# Fitting a nanobody to excinuclease ABC subunit C

How does a binder cover a surface where aromatic and aliphatic side chains lie among charged ones? Burying nonpolar groups is generally favorable, but taking water away from a polar group has a cost unless a new partner replaces it. This site on excinuclease ABC subunit C from Rhizobiaceae poses that problem across helices, strands and loops.

The target sequence, possibly one domain of the protein: MSGFVYMMSDKPRGVIYTGVTSDLQGRVWEHRNEVQKGFTSRYNAKLLVWFEQHPNIVLAIRREKSLKRYLRDWKIKLIEGLNPTWLDLYDRIYEIENIYSPHPSSPQWSDYN

The starting nanobody: QVQLQESGGGLVQPGGSLRLSCAASGFTFSDNQMYWVRQAPEKGLEWVSVINWDGEIKYYADSVKGRFTVSRDNAKNTLYLQMNSLKPEDAAQYYCAKLIVTDSGSIRSVRGQGTQVTVSS

The two are predicted to dock like this:
């Protein structure tokens, strides 16, 4: 079962929340709908701005612990390396499921110009 | 600007070995997953391998498992692919790649110009 490390924000270069989950779409939906009180509801951090898929949740937790120790500027560079304009990736979560075993026709392998 | 430059391709006999390199610039290499993909004539791109930021997690396409090894040197901003026991079906243009989110929100890859691997007797 895959594990995901992800980052939420309220705006480009805004607040940054780092989380880990086995169900990225469900967990981000909870953040967007303020199901529980926490950092993302307090700071309106409803944009999924970065993610990383791992083969299992244990490896994802290891990465998440490392990322929580990153300086803010390092997190910003990490996000902008994937997502330069801090677009909300929530509706694109299905595109990340093939990163570790991509189908040859997956859109991720189309050229970006 | 992201720039990727592949090198190390060439002509090799079946069963031979090659080591490909990919020089990276314009992004924080040590915080990014990196990929190897390849394209044979008249075929689409085929995913070959992925390696996580610190090099401890590596995955391979079934067609290359046990023969290819991906690695990275974050101090040199360089990605490597060690290819052993090469077969004629491994002949292709090889590219390193990273993912990026486009202005429209799509997730796509950025790759270099590639390096040619040719396997013939």
């Amino acid at each position: 079962m895959s594990g995901f490390v992800y980052m939420m924000s309220d705006k480009p270069r805004g607040v940054i929340y780092t989380g880990v989950t086995s169900d990225l779409q469900g967990r981000v939906w909870e953040h967007r709908n303020e199901v529980q009180k926490g950092f993302t509801s307090r700071y309106n951090a409803k944009l999924l701005v970065w993610f990383e898929q791992h083969p299992n949740i244990v490896l994802a937790i290891r990465r998440e612990k490392s990322l929580k120790r990153y300086l803010r500027d390092w997190k910003i560079k990490l996000i902008e390396g994937l997502n330069p304009t801090w677009l909300d990736l929530y509706d694109r979560i299905y595109e990340i499921e093939n990163i570790y075993s991509p189908h040859p026709s997956s859109p991720q392998w189309s050229d970006y110009n | 600007q992201v720039q990727l430059q592949e090198s190390g391709g060439g002509l090799v006999q079946p069963g031979g070995s090659l080591r490909l390199s990919c020089a990276a610039s314009g992004f924080t290499f040590s915080d990014n997953q990196m990929y190897w993909v390849r394209q044979a004539p008249e075929k689409g791109l085929e995913w070959v391998s992925v390696i996580n930021w610190d090099g401890e997690i590596k995955y391979y396409a079934d067609s290359v498992k046990g023969r290819f090894t991906v690695s990275r040197d974050n101090a040199k901003n360089t990605l490597y692919l060690q290819m052993n026991s090469l077969k004629p079906e491994d002949a292709a243009q090889y590219y390193c790649a990273k993912l990026i989110v486009t202005d429209s929100g799509s997730i796509r890859s950025v790759r270099g110009q590639g390096t040619q691997v040719t396997v013939s007797s």

All structures and binding effects here are computed predictions, not experimental measurements. Numbering runs sequentially along each chain, without an antibody scheme. Each candidate is made from, and compared with, the best design so far, called the template.

## Ile107 to Tyr

What happens when a phenol ring replaces a branched side chain in the binder's CDR3 loop?

Result: The substitution is expected to hurt. Ile107 rests against target Phe51 and Ile96, and its backbone hydrogen-bonds to target Glu95. Tyrosine only packs against Glu95, and binder Ser106 and Ser109 lose hydrogen bonds too. The ring probably fits this nonpolar patch poorly, and isoleucine stays.

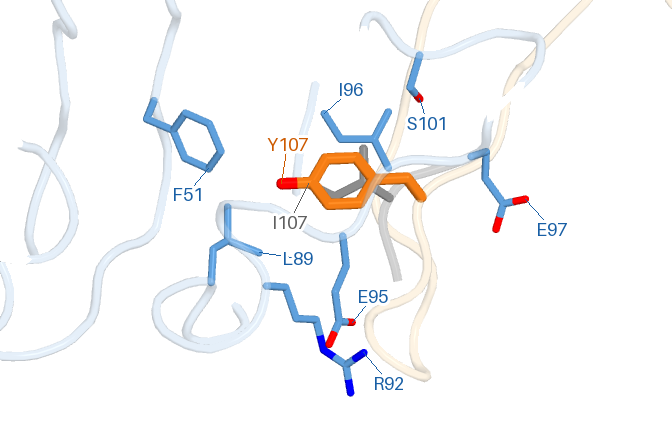
Ile107 to Tyr, with the old side chain gray, the new one orange, and target residues including Phe51, Glu95 and Ile96 blue. Each close-up shows one of several predicted models, with close polar atoms joined by dashes; some don't hold up in repeat predictions, and the text doesn't count them.

## Tyr59 to Phe and Ala97 to Gln

What if CDR2 sheds a hydroxyl while CDR3 gains an amide?

Result: This candidate is far less likely to bind, by the model, and is set aside. In the template, Tyr59 lies against target Pro55 and Tyr100, while Ala97 grazes target Trp109. The candidate cannot be placed reliably, so contacts cannot tell us which substitution is responsible.

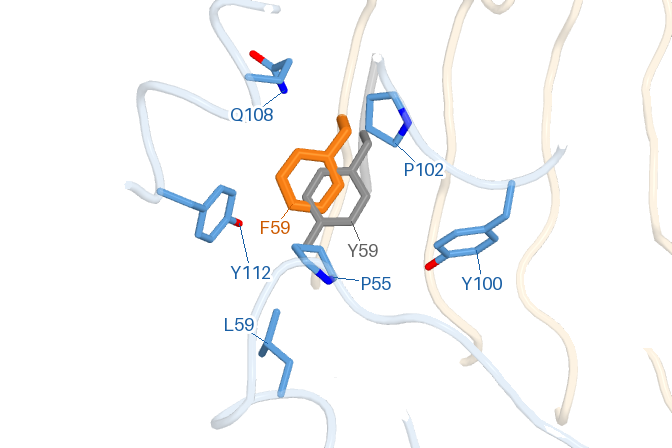
Tyr59 to Phe, near target Pro55, Leu59 and Tyr100.

## Thr102 to Tyr

How does an aromatic ring fare in place of this small CDR3 residue?

Result: It makes a poorer predicted binder. Thr102 sits against target Tyr112, whereas tyrosine gives up that contact and merely brushes target Leu87. A larger side chain need not make more contact, and threonine stays.

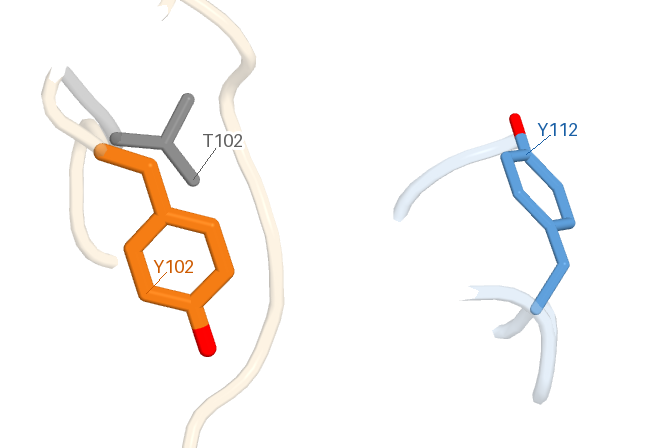
Thr102 to Tyr, with target Tyr112.

## Trp53 to Phe and Ile57 to Tyr

Suppose one CDR2 side chain shrinks while another grows: what follows?

Result: The pair is expected to help, and both enter the template. Phe53 keeps tryptophan's contact with target Arg63 but loses target His54. Tyr57 keeps isoleucine's contact with target Leu59 and adds target Pro55. Aromatic rings often stack well on proline, but neither substitution can be credited alone.

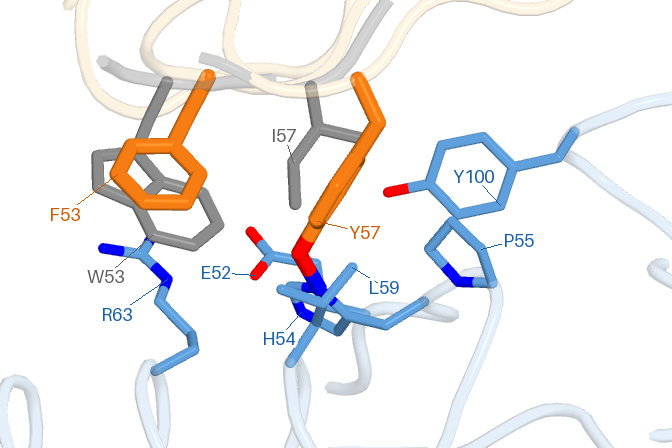
Trp53 to Phe and Ile57 to Tyr, with target His54, Pro55, Leu59 and Arg63.

## Asn52 to Leu

What comes of trading a CDR2 amide for a hydrocarbon of similar size?

Result: This is a better predicted binder and becomes the template. Asn52 contacts target Tyr100, while leucine lies against target Glu52 in a shifted pose. Binder Phe53 now reaches target Tyr70 and Leu78, and binder Asn32 meets target Gly81, although binder Asp31 and Trp47 lose contacts. The gain may come from this wider rearrangement.

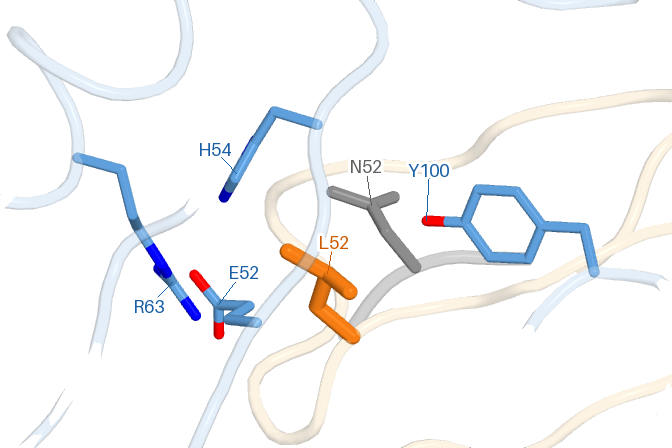
Asn52 to Leu, with target Glu52, His54 and Tyr100.

## Leu52 to Trp

And if the same position carries an indole ring?

Result: The substitution is expected to hurt greatly, so leucine stays. Tryptophan keeps target Glu52 and adds target His54, but binder Tyr59 leaves target Pro55 and binder Ser106 loses its hydrogen bond to target Arg92. The bulk plausibly disturbs the fit elsewhere.

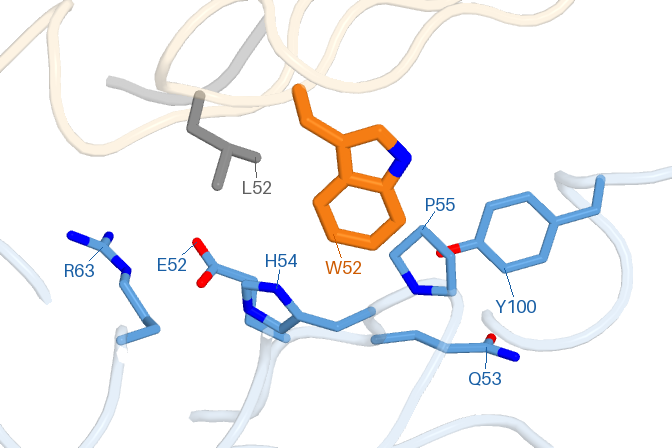
Leu52 to Trp, with target Glu52, His54 and Pro55.

## Tyr59 to Phe

What does removing this CDR2 hydroxyl do on its own?

Result: The candidate is a far poorer predicted binder. In the current template, Tyr59 hydrogen-bonds to target His54 and lies against both it and target Pro55. Phenylalanine retains only Pro55, and other contacts reshuffle. The hydroxyl probably helps position the loop, and it is kept.

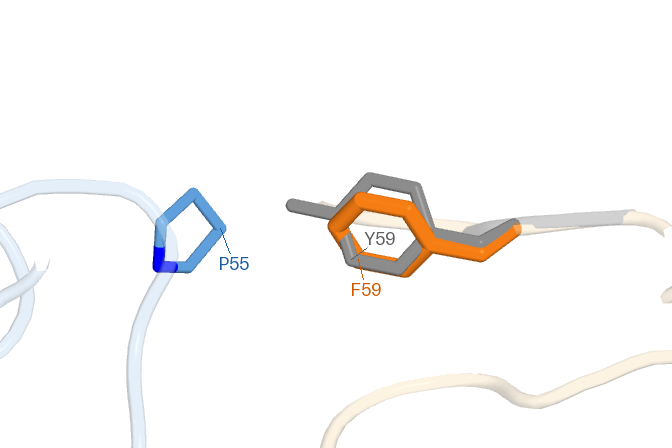
Tyr59 to Phe beside target Pro55, with the old binder laid onto the new pose.

## Leu99 to Thr

Does a smaller, more polar residue matter here in CDR3?

Result: Predicted binding is about the same, and leucine stays. Leu99 only skims target Gly81, Leu82 and Ile99, while threonine settles against Leu82. Binder Asn32 and Gln33 gain hydrogen bonds, but binder Lys98 loses one and binder Glu56 loses a salt bridge. These changes may cancel.

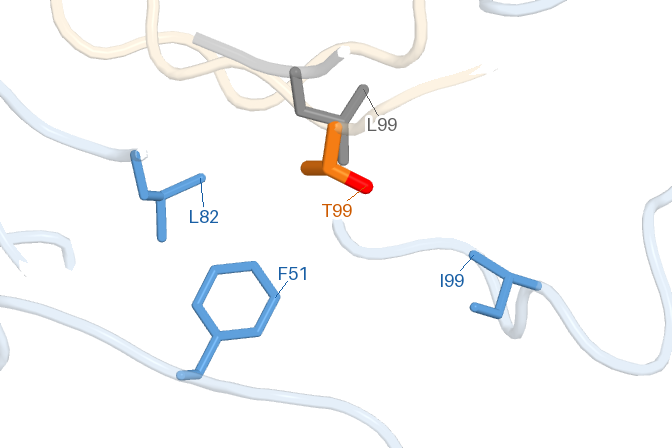
Leu99 to Thr, with target Phe51, Leu82 and Ile99.

## Asp31 to Phe

What happens when a CDR1 carboxylate gives way to a nonpolar ring?

Result: This candidate is more likely to bind, by the model, and becomes the template. Asp31 touches target Lys77 without forming a salt bridge. Phenylalanine keeps that contact and adds target Trp74 and Leu78. Despite the lysine's charge, this helix face seems to favor nonpolar cover, which lysine's hydrocarbon stem can also accept.

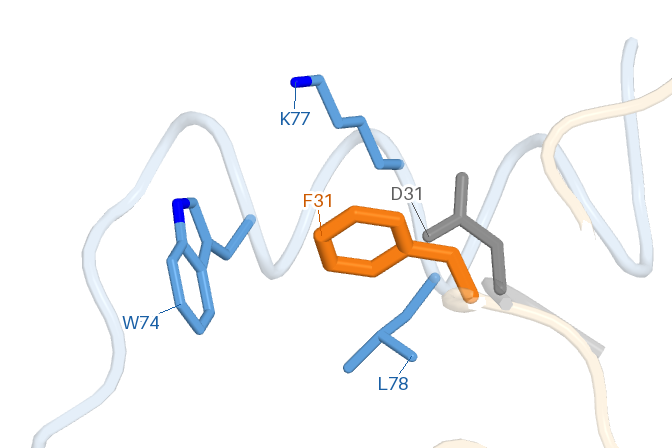
Asp31 to Phe, with target Trp74, Lys77 and Leu78.

## Glu56 to Trp

How does an exchange of acid for aromatic play out in CDR2?

Result: Little change in binding is expected, and glutamate stays. Glu56 forms a salt bridge with target Arg63, which tryptophan hardly reaches. That bridge may be worth little because binder Asp54 also pairs with the arginine in the template.

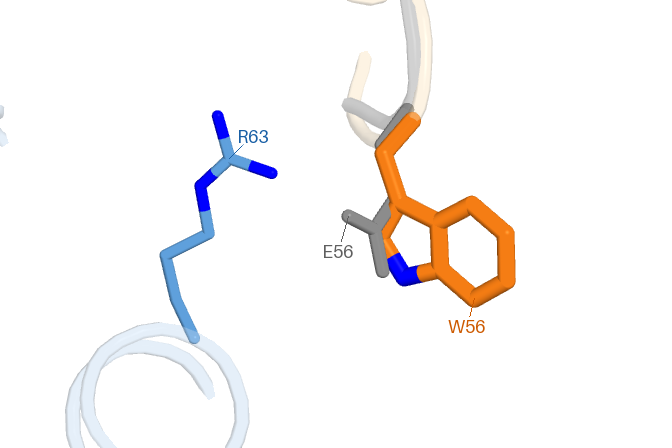
Glu56 to Trp, with target Arg63.

## Tyr59 to Phe, alongside Phe31

With binder Phe31 in place, what does removing the hydroxyl do?

Result: It is again expected to hurt greatly, and tyrosine stays. Phenylalanine contacts target Pro55 and Tyr100 but loses the hydrogen bond and packing with target His54. Binder Phe53 and Asp54 lose contacts as well. The same outcome in two templates strengthens the inference that the hydroxyl anchors CDR2.

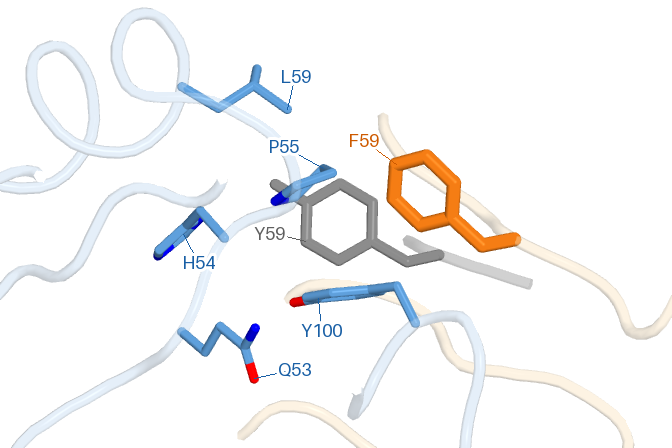
Tyr59 to Phe, with target His54, Pro55 and Tyr100.

## Val101 to Gln

What if this compact CDR3 side chain becomes longer and polar?

Result: The candidate is far less likely to bind, by the model, and is dropped. Val101 nestles among target Leu82, Asn83, Leu87 and Leu89. Glutamine preserves the backbone hydrogen bond with Leu82 but loses packing against Leu82 and Leu89. An amide seems ill suited to these leucine-rich surroundings.

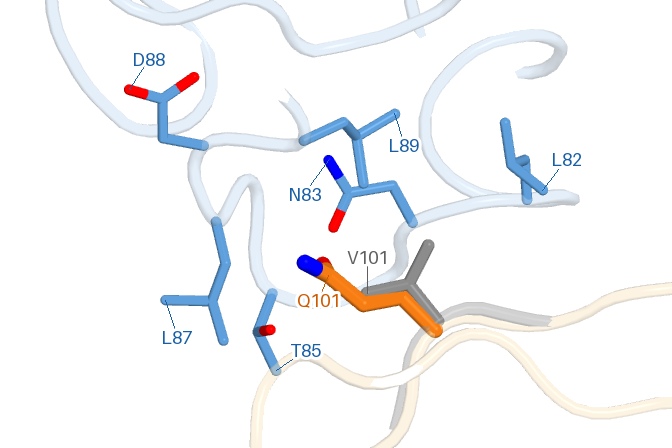
Val101 to Gln, with target Leu82, Asn83, Leu87 and Leu89.

## Arg108 to Lys

Does the kind of positive side chain matter at this CDR3 position?

Result: The two are comparable predicted binders, and arginine stays. Either residue lies against target Tyr112, suggesting that this contact does not need arginine's guanidinium group.

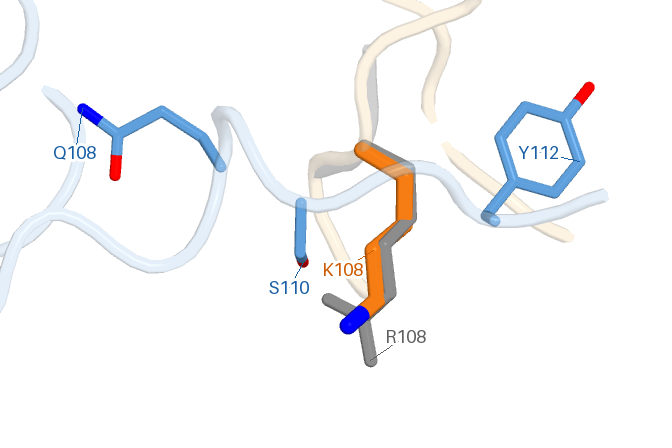
Arg108 to Lys, with target Gln108, Ser110 and Tyr112.

## Val101 to Ile

What does one extra carbon do at this CDR3 position?

Result: It gives a poorer predicted binder, so valine stays. Isoleucine keeps the backbone bond and contacts with target Leu82, Asn83 and Leu89, but loses target Leu87. Binder Asp54 and Ser106 also lose hydrogen bonds. Taken with glutamine's larger penalty, this suggests that both shape and polarity count.

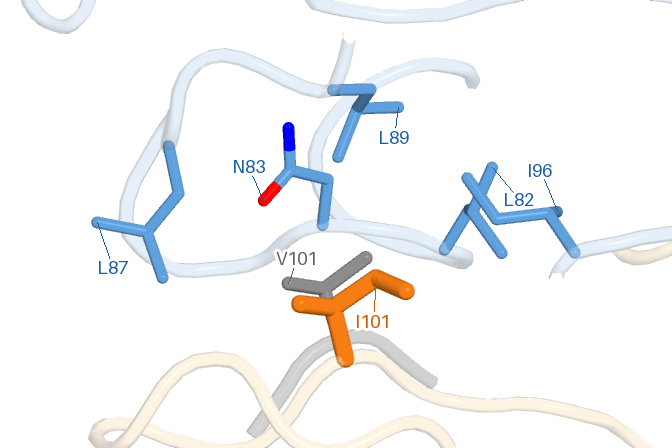
Val101 to Ile, with target Leu82, Asn83, Leu87 and Leu89.

## Phe53 to Asp and Leu99 to Ala

What follows from putting an acid in CDR2 while trimming a CDR3 side chain?

Result: The pair is expected to hurt greatly, and neither is kept. Phe53 contacts target Arg63, Leu67, Tyr70 and Leu78. Aspartate gains a salt bridge to Arg63 and a hydrogen bond to Tyr70 but leaves both leucines. Alanine loses Leu99's contact with target Trp109, and the pose shifts. Lost nonpolar packing may outweigh the polar gains, though the two substitutions cannot be separated.

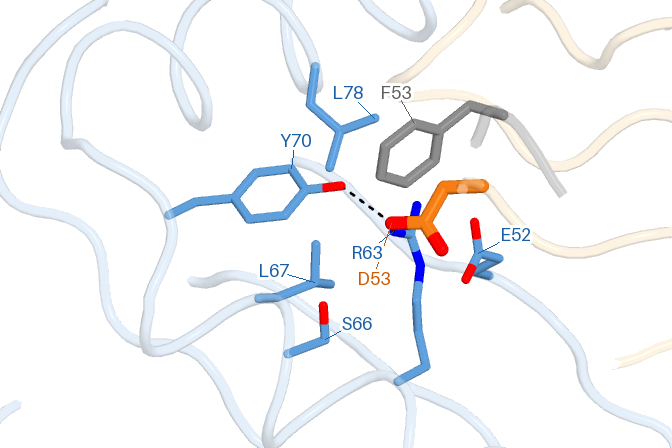
Phe53 to Asp, with target Arg63, Leu67, Tyr70 and Leu78.

## Phe31 to Trp

How does a larger ring fare in CDR1?

Result: The candidate is about as likely to bind, by the model, and phenylalanine stays. Tryptophan keeps target Trp74, Lys77 and Leu78 and adds target Tyr70, but binder Asp54 loses its hydrogen bond to that tyrosine. The exchange may be roughly even.

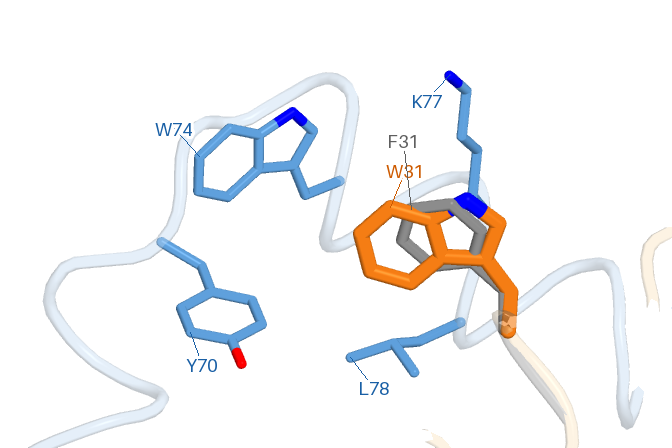
Phe31 to Trp, with target Tyr70, Trp74, Lys77 and Leu78.

## Glu56 to Asp

What if this CDR2 acid is one carbon shorter?

Result: Predicted binding is essentially unchanged, and glutamate stays. Both acids form a salt bridge with target Arg63. Since tryptophan does about as well without one, the position appears tolerant.

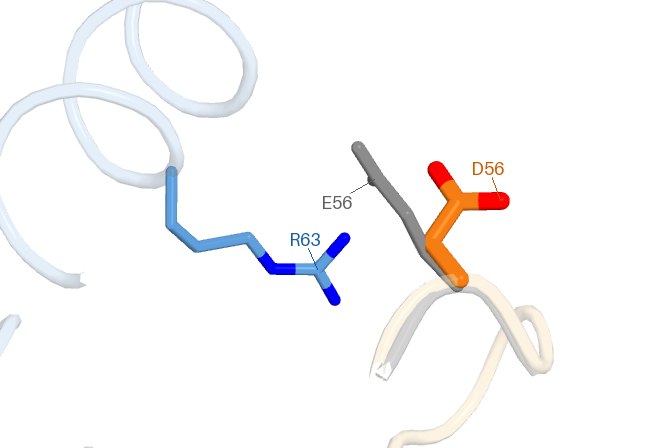
Glu56 to Asp, with target Arg63.

## What this target wants from a binder

The best design carries Asp31 to Phe, Asn52 to Leu, Trp53 to Phe and Ile57 to Tyr. It is a far better predicted binder than the start, and its interface is modelled with confidence.

Its sequence: QVQLQESGGGLVQPGGSLRLSCAASGFTFSFNQMYWVRQAPEKGLEWVSVILFDGEYKYYADSVKGRFTVSRDNAKNTLYLQMNSLKPEDAAQYYCAKLIVTDSGSIRSVRGQGTQVTVSS

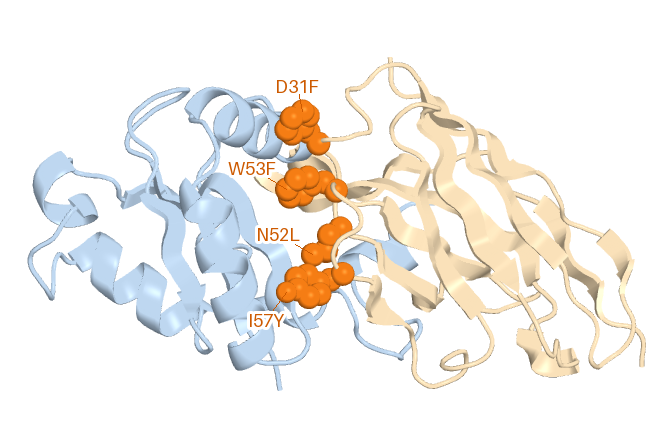
The whole final complex, with the target pale blue, the binder pale orange, and side chains that differ from the start as orange spheres.

In CDR1, the predictions favor an aromatic ring over aspartate at binder position 31, against target Trp74, Lys77 and Leu78. In CDR2, they favor leucine at 52 and, strongly, tyrosine at 59, whose hydroxyl bonds to target His54. Binder Phe53 and Tyr57, both contacting target Arg63, are supported as a pair.

In CDR3, they favor compact side chains: Val101 among the target's leucines, threonine at 102, and Ile107 against target Phe51 and Ile96. Binder Tyr35, Val37, Leu45, Trp47 and Val50 together cover target Tyr100 and Trp109, though no candidate tests them. Binder positions 56, 99 and 108 tolerate the single substitutions tried.

The predictions argue against tryptophan at binder position 52, tyrosine at 102 or 107, a longer or polar residue at 101, and removal of the Tyr59 hydroxyl. Overall, they favor nonpolar side chains sized to their patch of the target, with that hydrogen bond to His54 preserved.